Mutating a nanobody against a PemK/MazF family toxin

The target is a type II toxin-antitoxin system PemK/MazF family toxin from a Candidatus Pacearchaeota archaeon.

Target sequence: MKKEYHKGEVIISHFPFSNLKSSIKRPAVVIANLKGEDLILCQITSKSHISDPYQINLGINDFSEGGLKRESFIKPSIIFTIRKSLILYYAGKVSEKKIKEVEEKICEIICG

Starting nanobody, numbered sequentially along the chain: EVQLVESGGGLVQAGGSLRLSCVASGIISSDDVMAWYRQPPGNERDWVATIDGGIKNYADSVKGRFTVSRDNAKNTLYLQMNSLEPEDTATYYCWDVDLDIWGQGTLVTVSS

In silico complex, binder last:
Amino acid sequence: MKKEYHKGEVIISHFPFSNLKSSIKRPAVVIANLKGEDLILCQITSKSHISDPYQINLGINDFSEGGLKRESFIKPSIIFTIRKSLILYYAGKVSEKKIKEVEEKICEIICG
Amino acid sequence: EVQLVESGGGLVQAGGSLRLSCVASGIISSDDVMAWYRQPPGNERDWVATIDGGIKNYADSVKGRFTVSRDNAKNTLYLQMNSLEPEDTATYYCWDVDLDIWGQGTLVTVSS
Repeated sequence: MKKEYHKGEVIISHFPFSNLKSSIKRPAVVIANLKGEDLILCQITSKSHISDPYQINLGINDFSEGGLKRESFIKPSIIFTIRKSLILYYAGKVSEKKIKEVEEKICEIICG
Repeated sequence: EVQLVESGGGLVQAGGSLRLSCVASGIISSDDVMAWYRQPPGNERDWVATIDGGIKNYADSVKGRFTVSRDNAKNTLYLQMNSLEPEDTATYYCWDVDLDIWGQGTLVTVSS
């Protein structure tokens, strides 16, 4: 794996509670590094939920490096912590504009 | 019952080039994510490159020197390695991320 991850980078990981035989892989964007080997992530999904007031569009042009095959949605309301050892691979990095948008939405959720 | 077999490793002088191949012995979906890893002597496996359809990502240490590619008709993953350095000495492994299967590895030795 990469030795360091930075805010705005997109990774693919197993969920901590997934059955490893069937492997449920999810993309997520890095929000923060924690002490030790843990990261705070924000979930990404390819499924649009028109009723979700917090979802943020993530299109091909929103990546400064790499990307995802399908148009996707960042879910600021779905935040979780994982150990870096659960990361399968690096998929890309979102633009600075996009990560700022995500951070602002997370702050709205937490502070509002 | 799918097996991955790497080939193309060997001894090469610094500045030289090699092309590694990874051939699948069974059915692999063209949608599978494939990766190259390497294990330097006495060290852990390090990520080298990932290919997901048309999206390619590389570790910082190999960007601009290595190119991952895939020939779906031949069930083969390639790693073109240019401008090799002694630090590139490692056993190189291919990995089908979706099936979670690894090849047996091919040794690359880069001499000064």

All structures and binding effects here come from computation rather than measurement.

1. Problem: V97, in the binder's CDR3, rests against the target's Y89. Does V97L make this a better binder? Solution: No, a worse one, by prediction, so the starting design remains the running best. The mutant has no reliable pose. Leucine branches farther from the backbone than valine, and that shape may fit less well against the tyrosine ring.

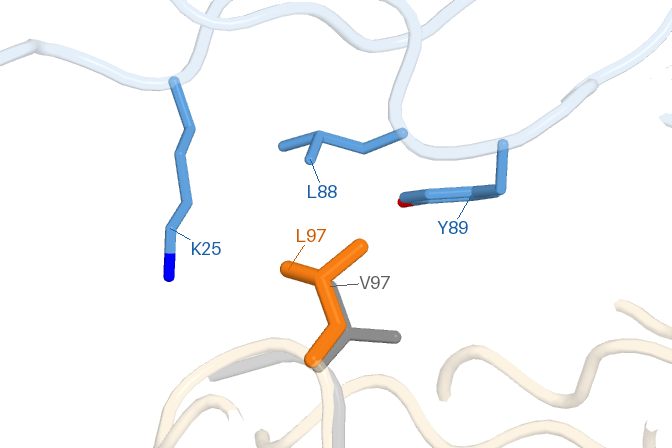
V97L near the target's K25, L88 and Y89, with the old side chain gray, the new one orange and target residues blue. Here and below, any dashes link polar atoms that lie close in one sampled model; the text counts only contacts that most of the models share.

2. Problem: The binder's D31, in CDR1, grazes the target's K69, and its D98, in CDR3, forms a salt bridge with the target's K25. What is D31R+D98L likely to do to predicted binding? Solution: Likely diminish it, and the pair is dropped. The placement becomes uncertain. Leucine cannot pair with a lysine's charge and arginine could repel one, so either mutation may be responsible.

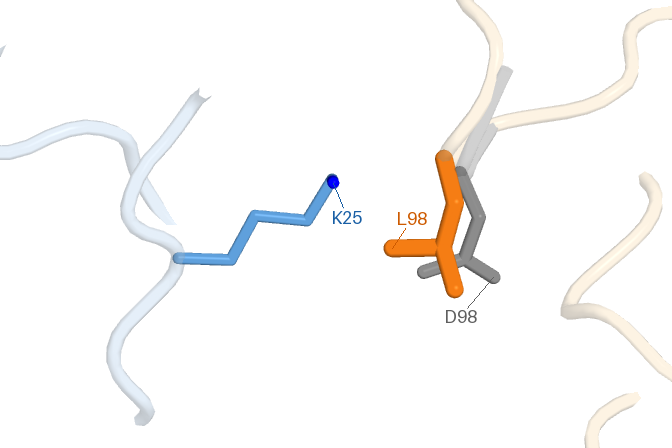
D98L with the target's K25.

3. Problem: D52, in the binder's CDR2, lies against the target's K69 and forms a salt bridge with it. Does D52K enhance binding to the target? Solution: No, it reduces predicted binding and is not kept. No dependable pose emerges, probably because an attraction between opposite charges gives way to repulsion between two lysines.

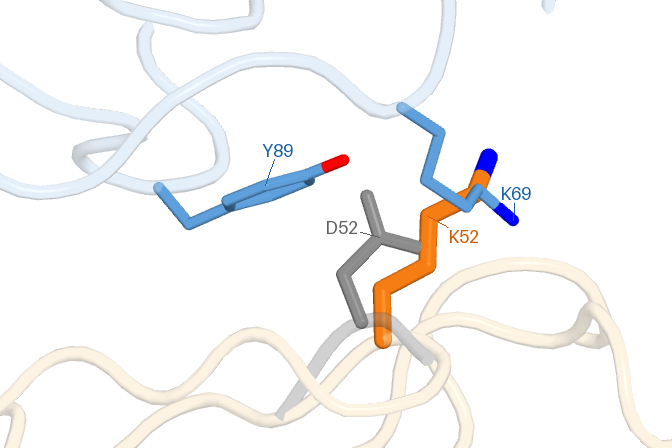
D52K with the target's K69 and Y89.

4. Problem: While the binder's D52 pairs with the target's K69, its CDR2 neighbor I55 lies along the target loop of G66, G67, L68 and K69. Is binding better after D52S+I55L, or not? Solution: Not. It is predicted to be worse, and both mutations are discarded. The binder's position is unresolved. Serine gives up the salt bridge and leucine reshapes the surface offered to the loop, but their effects cannot be separated here.

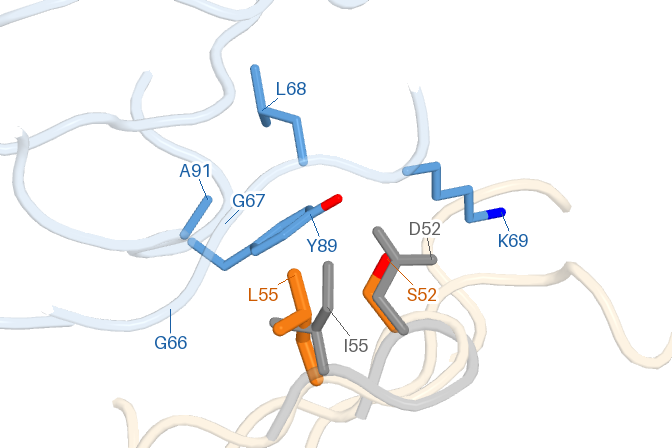
D52S+I55L with the target's G66 to K69, Y89 and A91.

5. Problem: The binder's V97 touches the target's Y89, and its D98 pairs with the target's K25. Is the V97F+D98Y mutant a weaker or stronger partner? Solution: Weaker, it appears from the prediction, so the running best stands. With no trustworthy pose, we can only infer that two adjacent rings are too bulky, that the lost negative charge matters, or both.

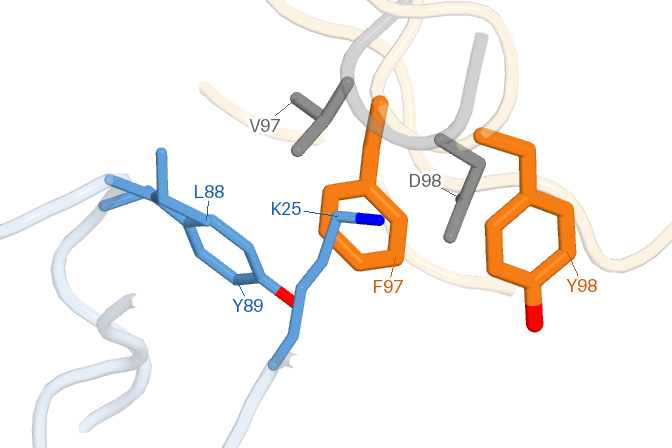
V97F+D98Y with the target's K25, L88 and Y89.

6. Problem: M34, in the binder's CDR1, makes no lasting target contact, whereas its D52 has the salt bridge to the target's K69. Does M34R+D52N make a better binder? Solution: No, a worse one is predicted, and the pair is set aside. The mutant settles into no clear pose. Position 34 usually points into a nanobody's core, where arginine would be disruptive, though asparagine also removes the charge at 52.

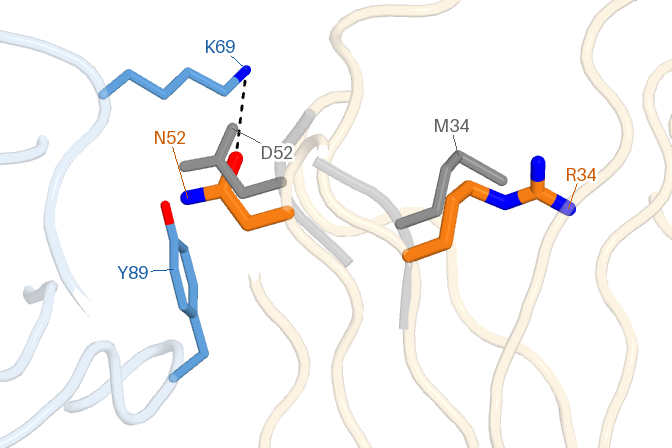
M34R+D52N with the target's K69 and Y89.

7. Problem: W95, at the base of the binder's CDR3, only brushes the target's L88. What is W95I likely to do to predicted binding? Solution: Likely diminish it, so it is not kept. No convincing pose is found, which so faint a contact does not explain. A short, branched side chain may support CDR3 less well than a long one.

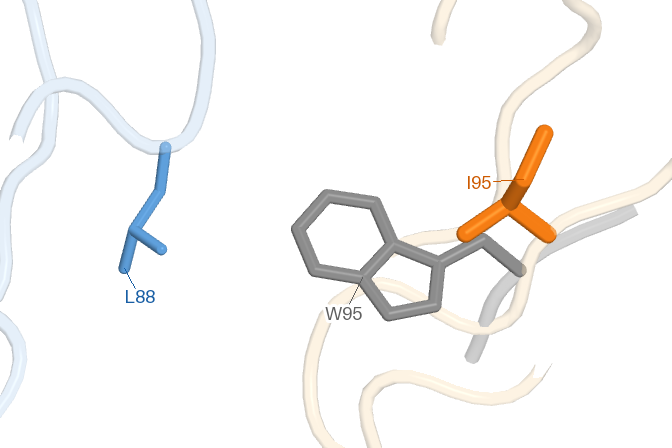
W95I with the target's L88.

8. Problem: The binder's D31 sits just within reach of the target's K69. Does D31L enhance binding? Solution: No, predicted binding is essentially unaltered, and we stay with the starting design. L31 makes a backbone hydrogen bond to K69, while the binder's framework Y37 loses contact with the target's M1. The acid at 31 seems dispensable, and a backbone bond needs no particular side chain.

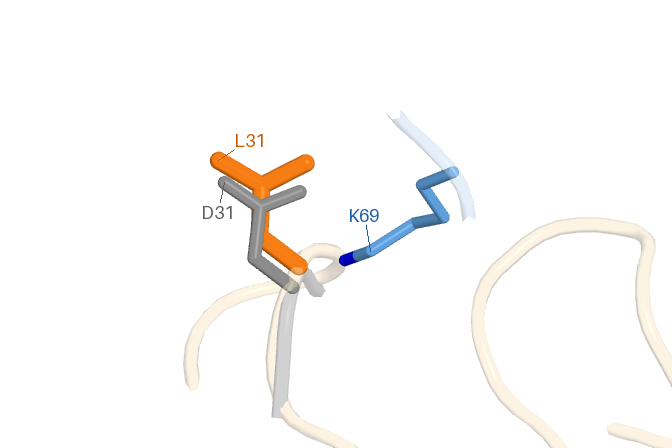
D31L with the target's K69.

9. Problem: The binder's W95 skims the target's L88, and its D98 is paired with the target's K25. Is binding better after W95R+D98E, or not? Solution: Better, yes, as modelled, and this mutant becomes the running best. R95 still only skims L88, E98 keeps the salt bridge, and the binder's Y37 leaves the target's M1. Glutamate's extra reach may suit K25, but the contacts show no clear gain, and neither mutation can be credited alone.

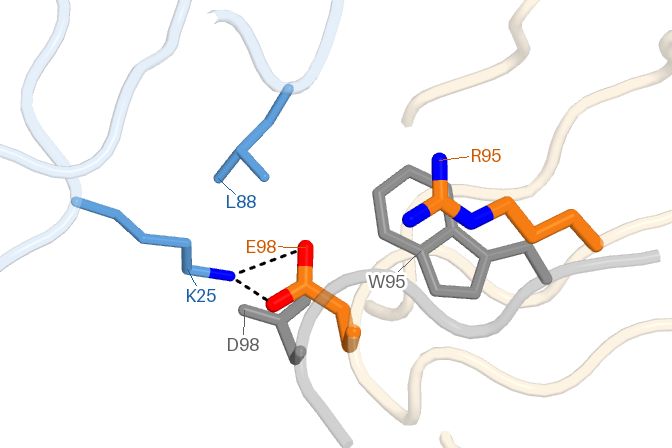
W95R+D98E with the target's K25 and L88.

10. Problem: In the new running best, the binder's D52 still forms its salt bridge with the target's K69. Is the D52N mutant a weaker or stronger partner? Solution: Apparently neither, by prediction, so D52 stays. N52 hydrogen-bonds to K69, suggesting that an amide of the same size can stand in for the acid. This also casts suspicion on M34R in mutant 6, although the background differs.

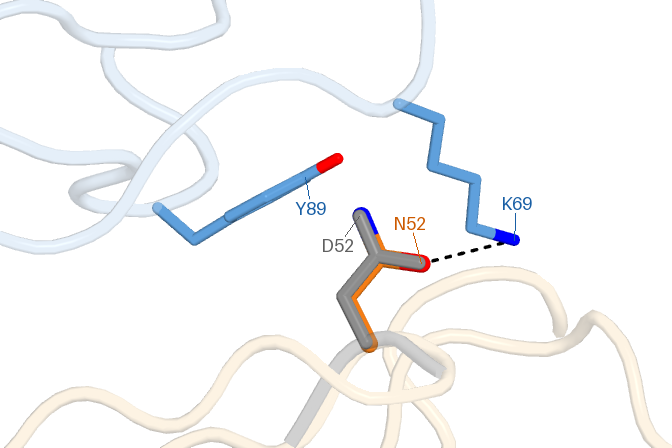
D52N with the target's K69 and Y89.

11. Problem: The binder's G53, in CDR2, is in glancing contact with the target's K69, and its V97 meets the target's Y89. Does G53A+V97P make a better binder? Solution: No, a far worse one in the prediction, and it is dropped. The pose is undetermined. Both mutations restrict the backbone, so either could distort a binding loop.

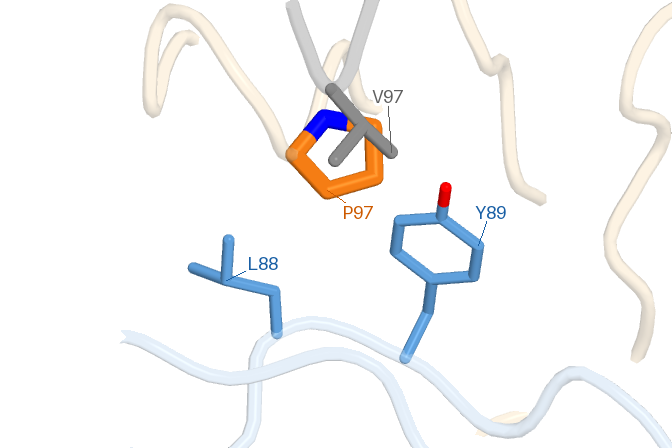
V97P with the target's L88 and Y89.

12. Problem: Take again the binder's D52, the charged partner of the target's K69. What is D52S alone likely to do to predicted binding? Solution: Likely diminish it greatly, so the running best is unchanged. The mutant cannot be placed reliably. Since neutral asparagine is tolerated, charge loss is not the whole explanation, and serine may be too short to engage the lysine.

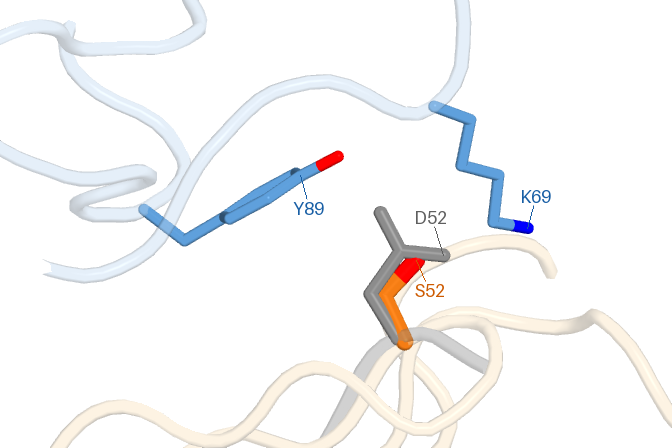
D52S with the target's K69 and Y89.

13. Problem: In the binder's CDR2, T50 lightly touches the target's Y89, while N57 rests on the target's Y90 and hydrogen-bonds to the backbone of its A91. Does T50S+N57R enhance binding? Solution: No, it sharply reduces predicted binding and is not kept. No firm pose results. Arginine may be too long to reproduce asparagine's close bond to the strand, though threonine's lost methyl group could also matter.

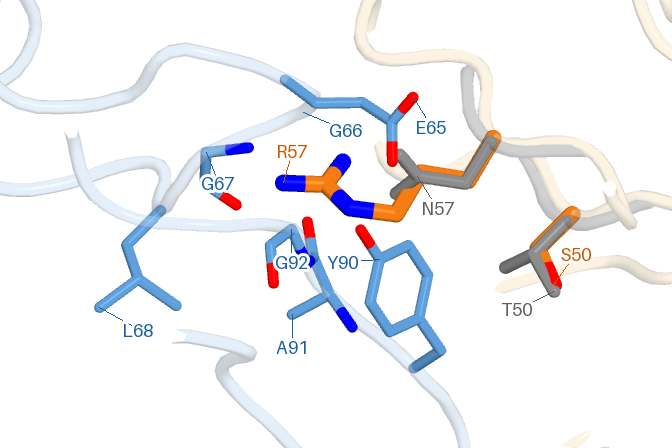
T50S+N57R near the target's E65 to L68 and Y90 to G92.

14. Problem: L99, in the binder's CDR3, has no persistent contact with the target. Is binding better after L99K, or not? Solution: Better, yes, according to the prediction, and L99K joins W95R+D98E in the running best. K99 has no persistent contact either, so the contacts do not explain the gain. Perhaps lysine suits a solvent-facing position or steadies the loop.

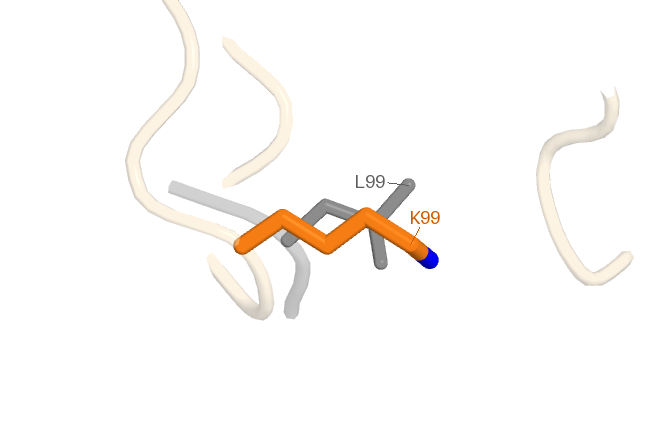
L99K, with no target residue close enough to be drawn.

15. Problem: The binder's I55 covers the target's G66 to K69, and its N57 engages the target's Y90 and A91. Is the I55L+N57K mutant a weaker or stronger partner? Solution: Much weaker, it appears from the model, and it is discarded. The binder shifts: L55 now meets K69 and Y89, while K57 touches Y89 and A91 and hydrogen-bonds to the backbones of G67 and A91. The binder's D31, V33 and T50 gain contacts with the target's K25, L88 and Y89, respectively. However, its D52 and K63 lose their salt bridges to the target's K69 and E65, and its W47 leaves the target's K2. The new contacts seem a poor exchange for those anchors.

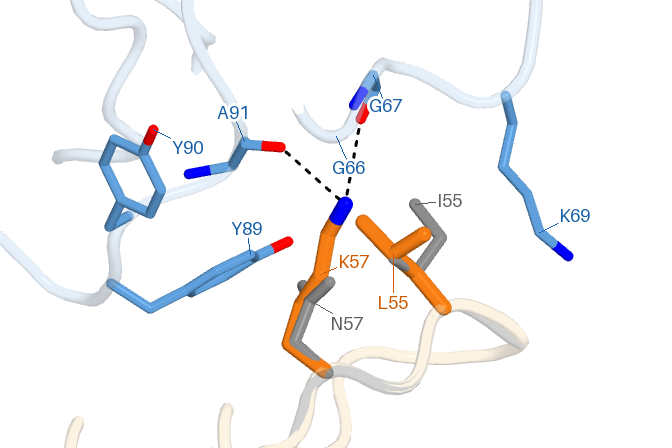
I55L+N57K with the target's G66, G67, K69 and Y89 to A91.

16. Problem: In the running best, the binder's D52 has a salt bridge to the target's K69 and a hydrogen bond to its Y89, while the binder's V97 now only grazes the target's L88 and Y89. Does D52N+V97I make a better binder? Solution: Yes, it is predicted to, and both mutations enter the running best. N52 lies against K69 and hydrogen-bonds to it, and I97 sits against Y89. Isoleucine keeps valine's branching near the backbone, which leucine lacks, and adds a carbon. Since D52N made no difference earlier, V97I is a plausible source of the gain, but it is not tested alone.

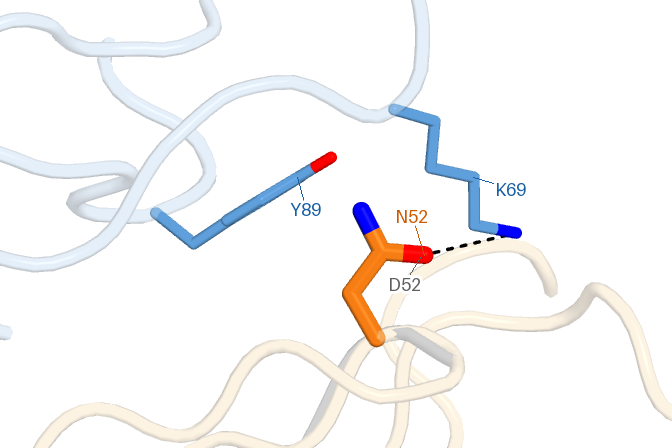
D52N with the target's K69 and Y89.

17. Problem: The binder's N52 hydrogen-bonds to the target's K69, and its I97 leans on the target's Y89. What is N52Y+I97M likely to do to predicted binding? Solution: Likely diminish it greatly, so the pair is dropped. Y52 touches K69 but bonds instead to the backbones of the target's G67 and A91. M97 still meets Y89, while the binder's I55 loses K69. The ring may crowd CDR2, or flexible methionine may fit less snugly.

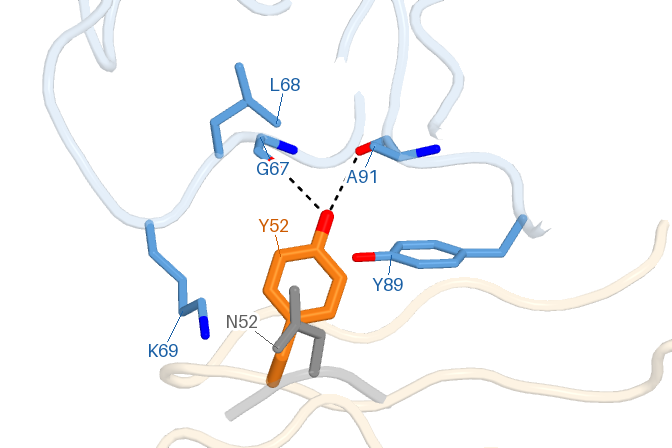
N52Y with the target's G67, L68, K69, Y89 and A91.

The best design overall is mutant 16, carrying D52N+W95R+V97I+D98E+L99K. It is predicted to bind far better than the start, with moderate confidence in the modelled interface.

Final sequence: EVQLVESGGGLVQAGGSLRLSCVASGIISSDDVMAWYRQPPGNERDWVATINGGIKNYADSVKGRFTVSRDNAKNTLYLQMNSLEPEDTATYYCRDIEKDIWGQGTLVTVSS

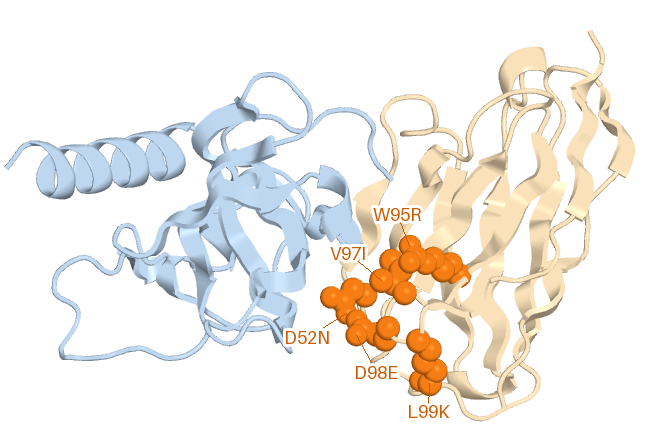
The final complex, with the target pale blue, the binder pale orange and side chains that differ from the start as orange spheres.

So what does this target want? The predictions favor aspartate or asparagine at binder position 52 to engage the target's K69, with I55 along the G66 to K69 loop and N57 bonded to the A91 backbone. They favor compact, branched hydrophobic side chains against the target's Y89, supplied by the binder's V33 and I97, and an acid at 98 facing the target's K25. The binder's framework also takes part, with W47 against the target's M1 and K2, D46 paired with its K3, and K63 with its E65. R95 and K99 belong to the favored design without a clear contact role.

The predictions disfavor lysine or serine at 52, isoleucine at 95 and leucine at 97. On the weaker evidence of paired mutations, they also argue against tyrosine at 52, arginine at 34, leucine at 55, long basic side chains at 57, phenylalanine, proline or methionine at 97, and loss of the acid at 98.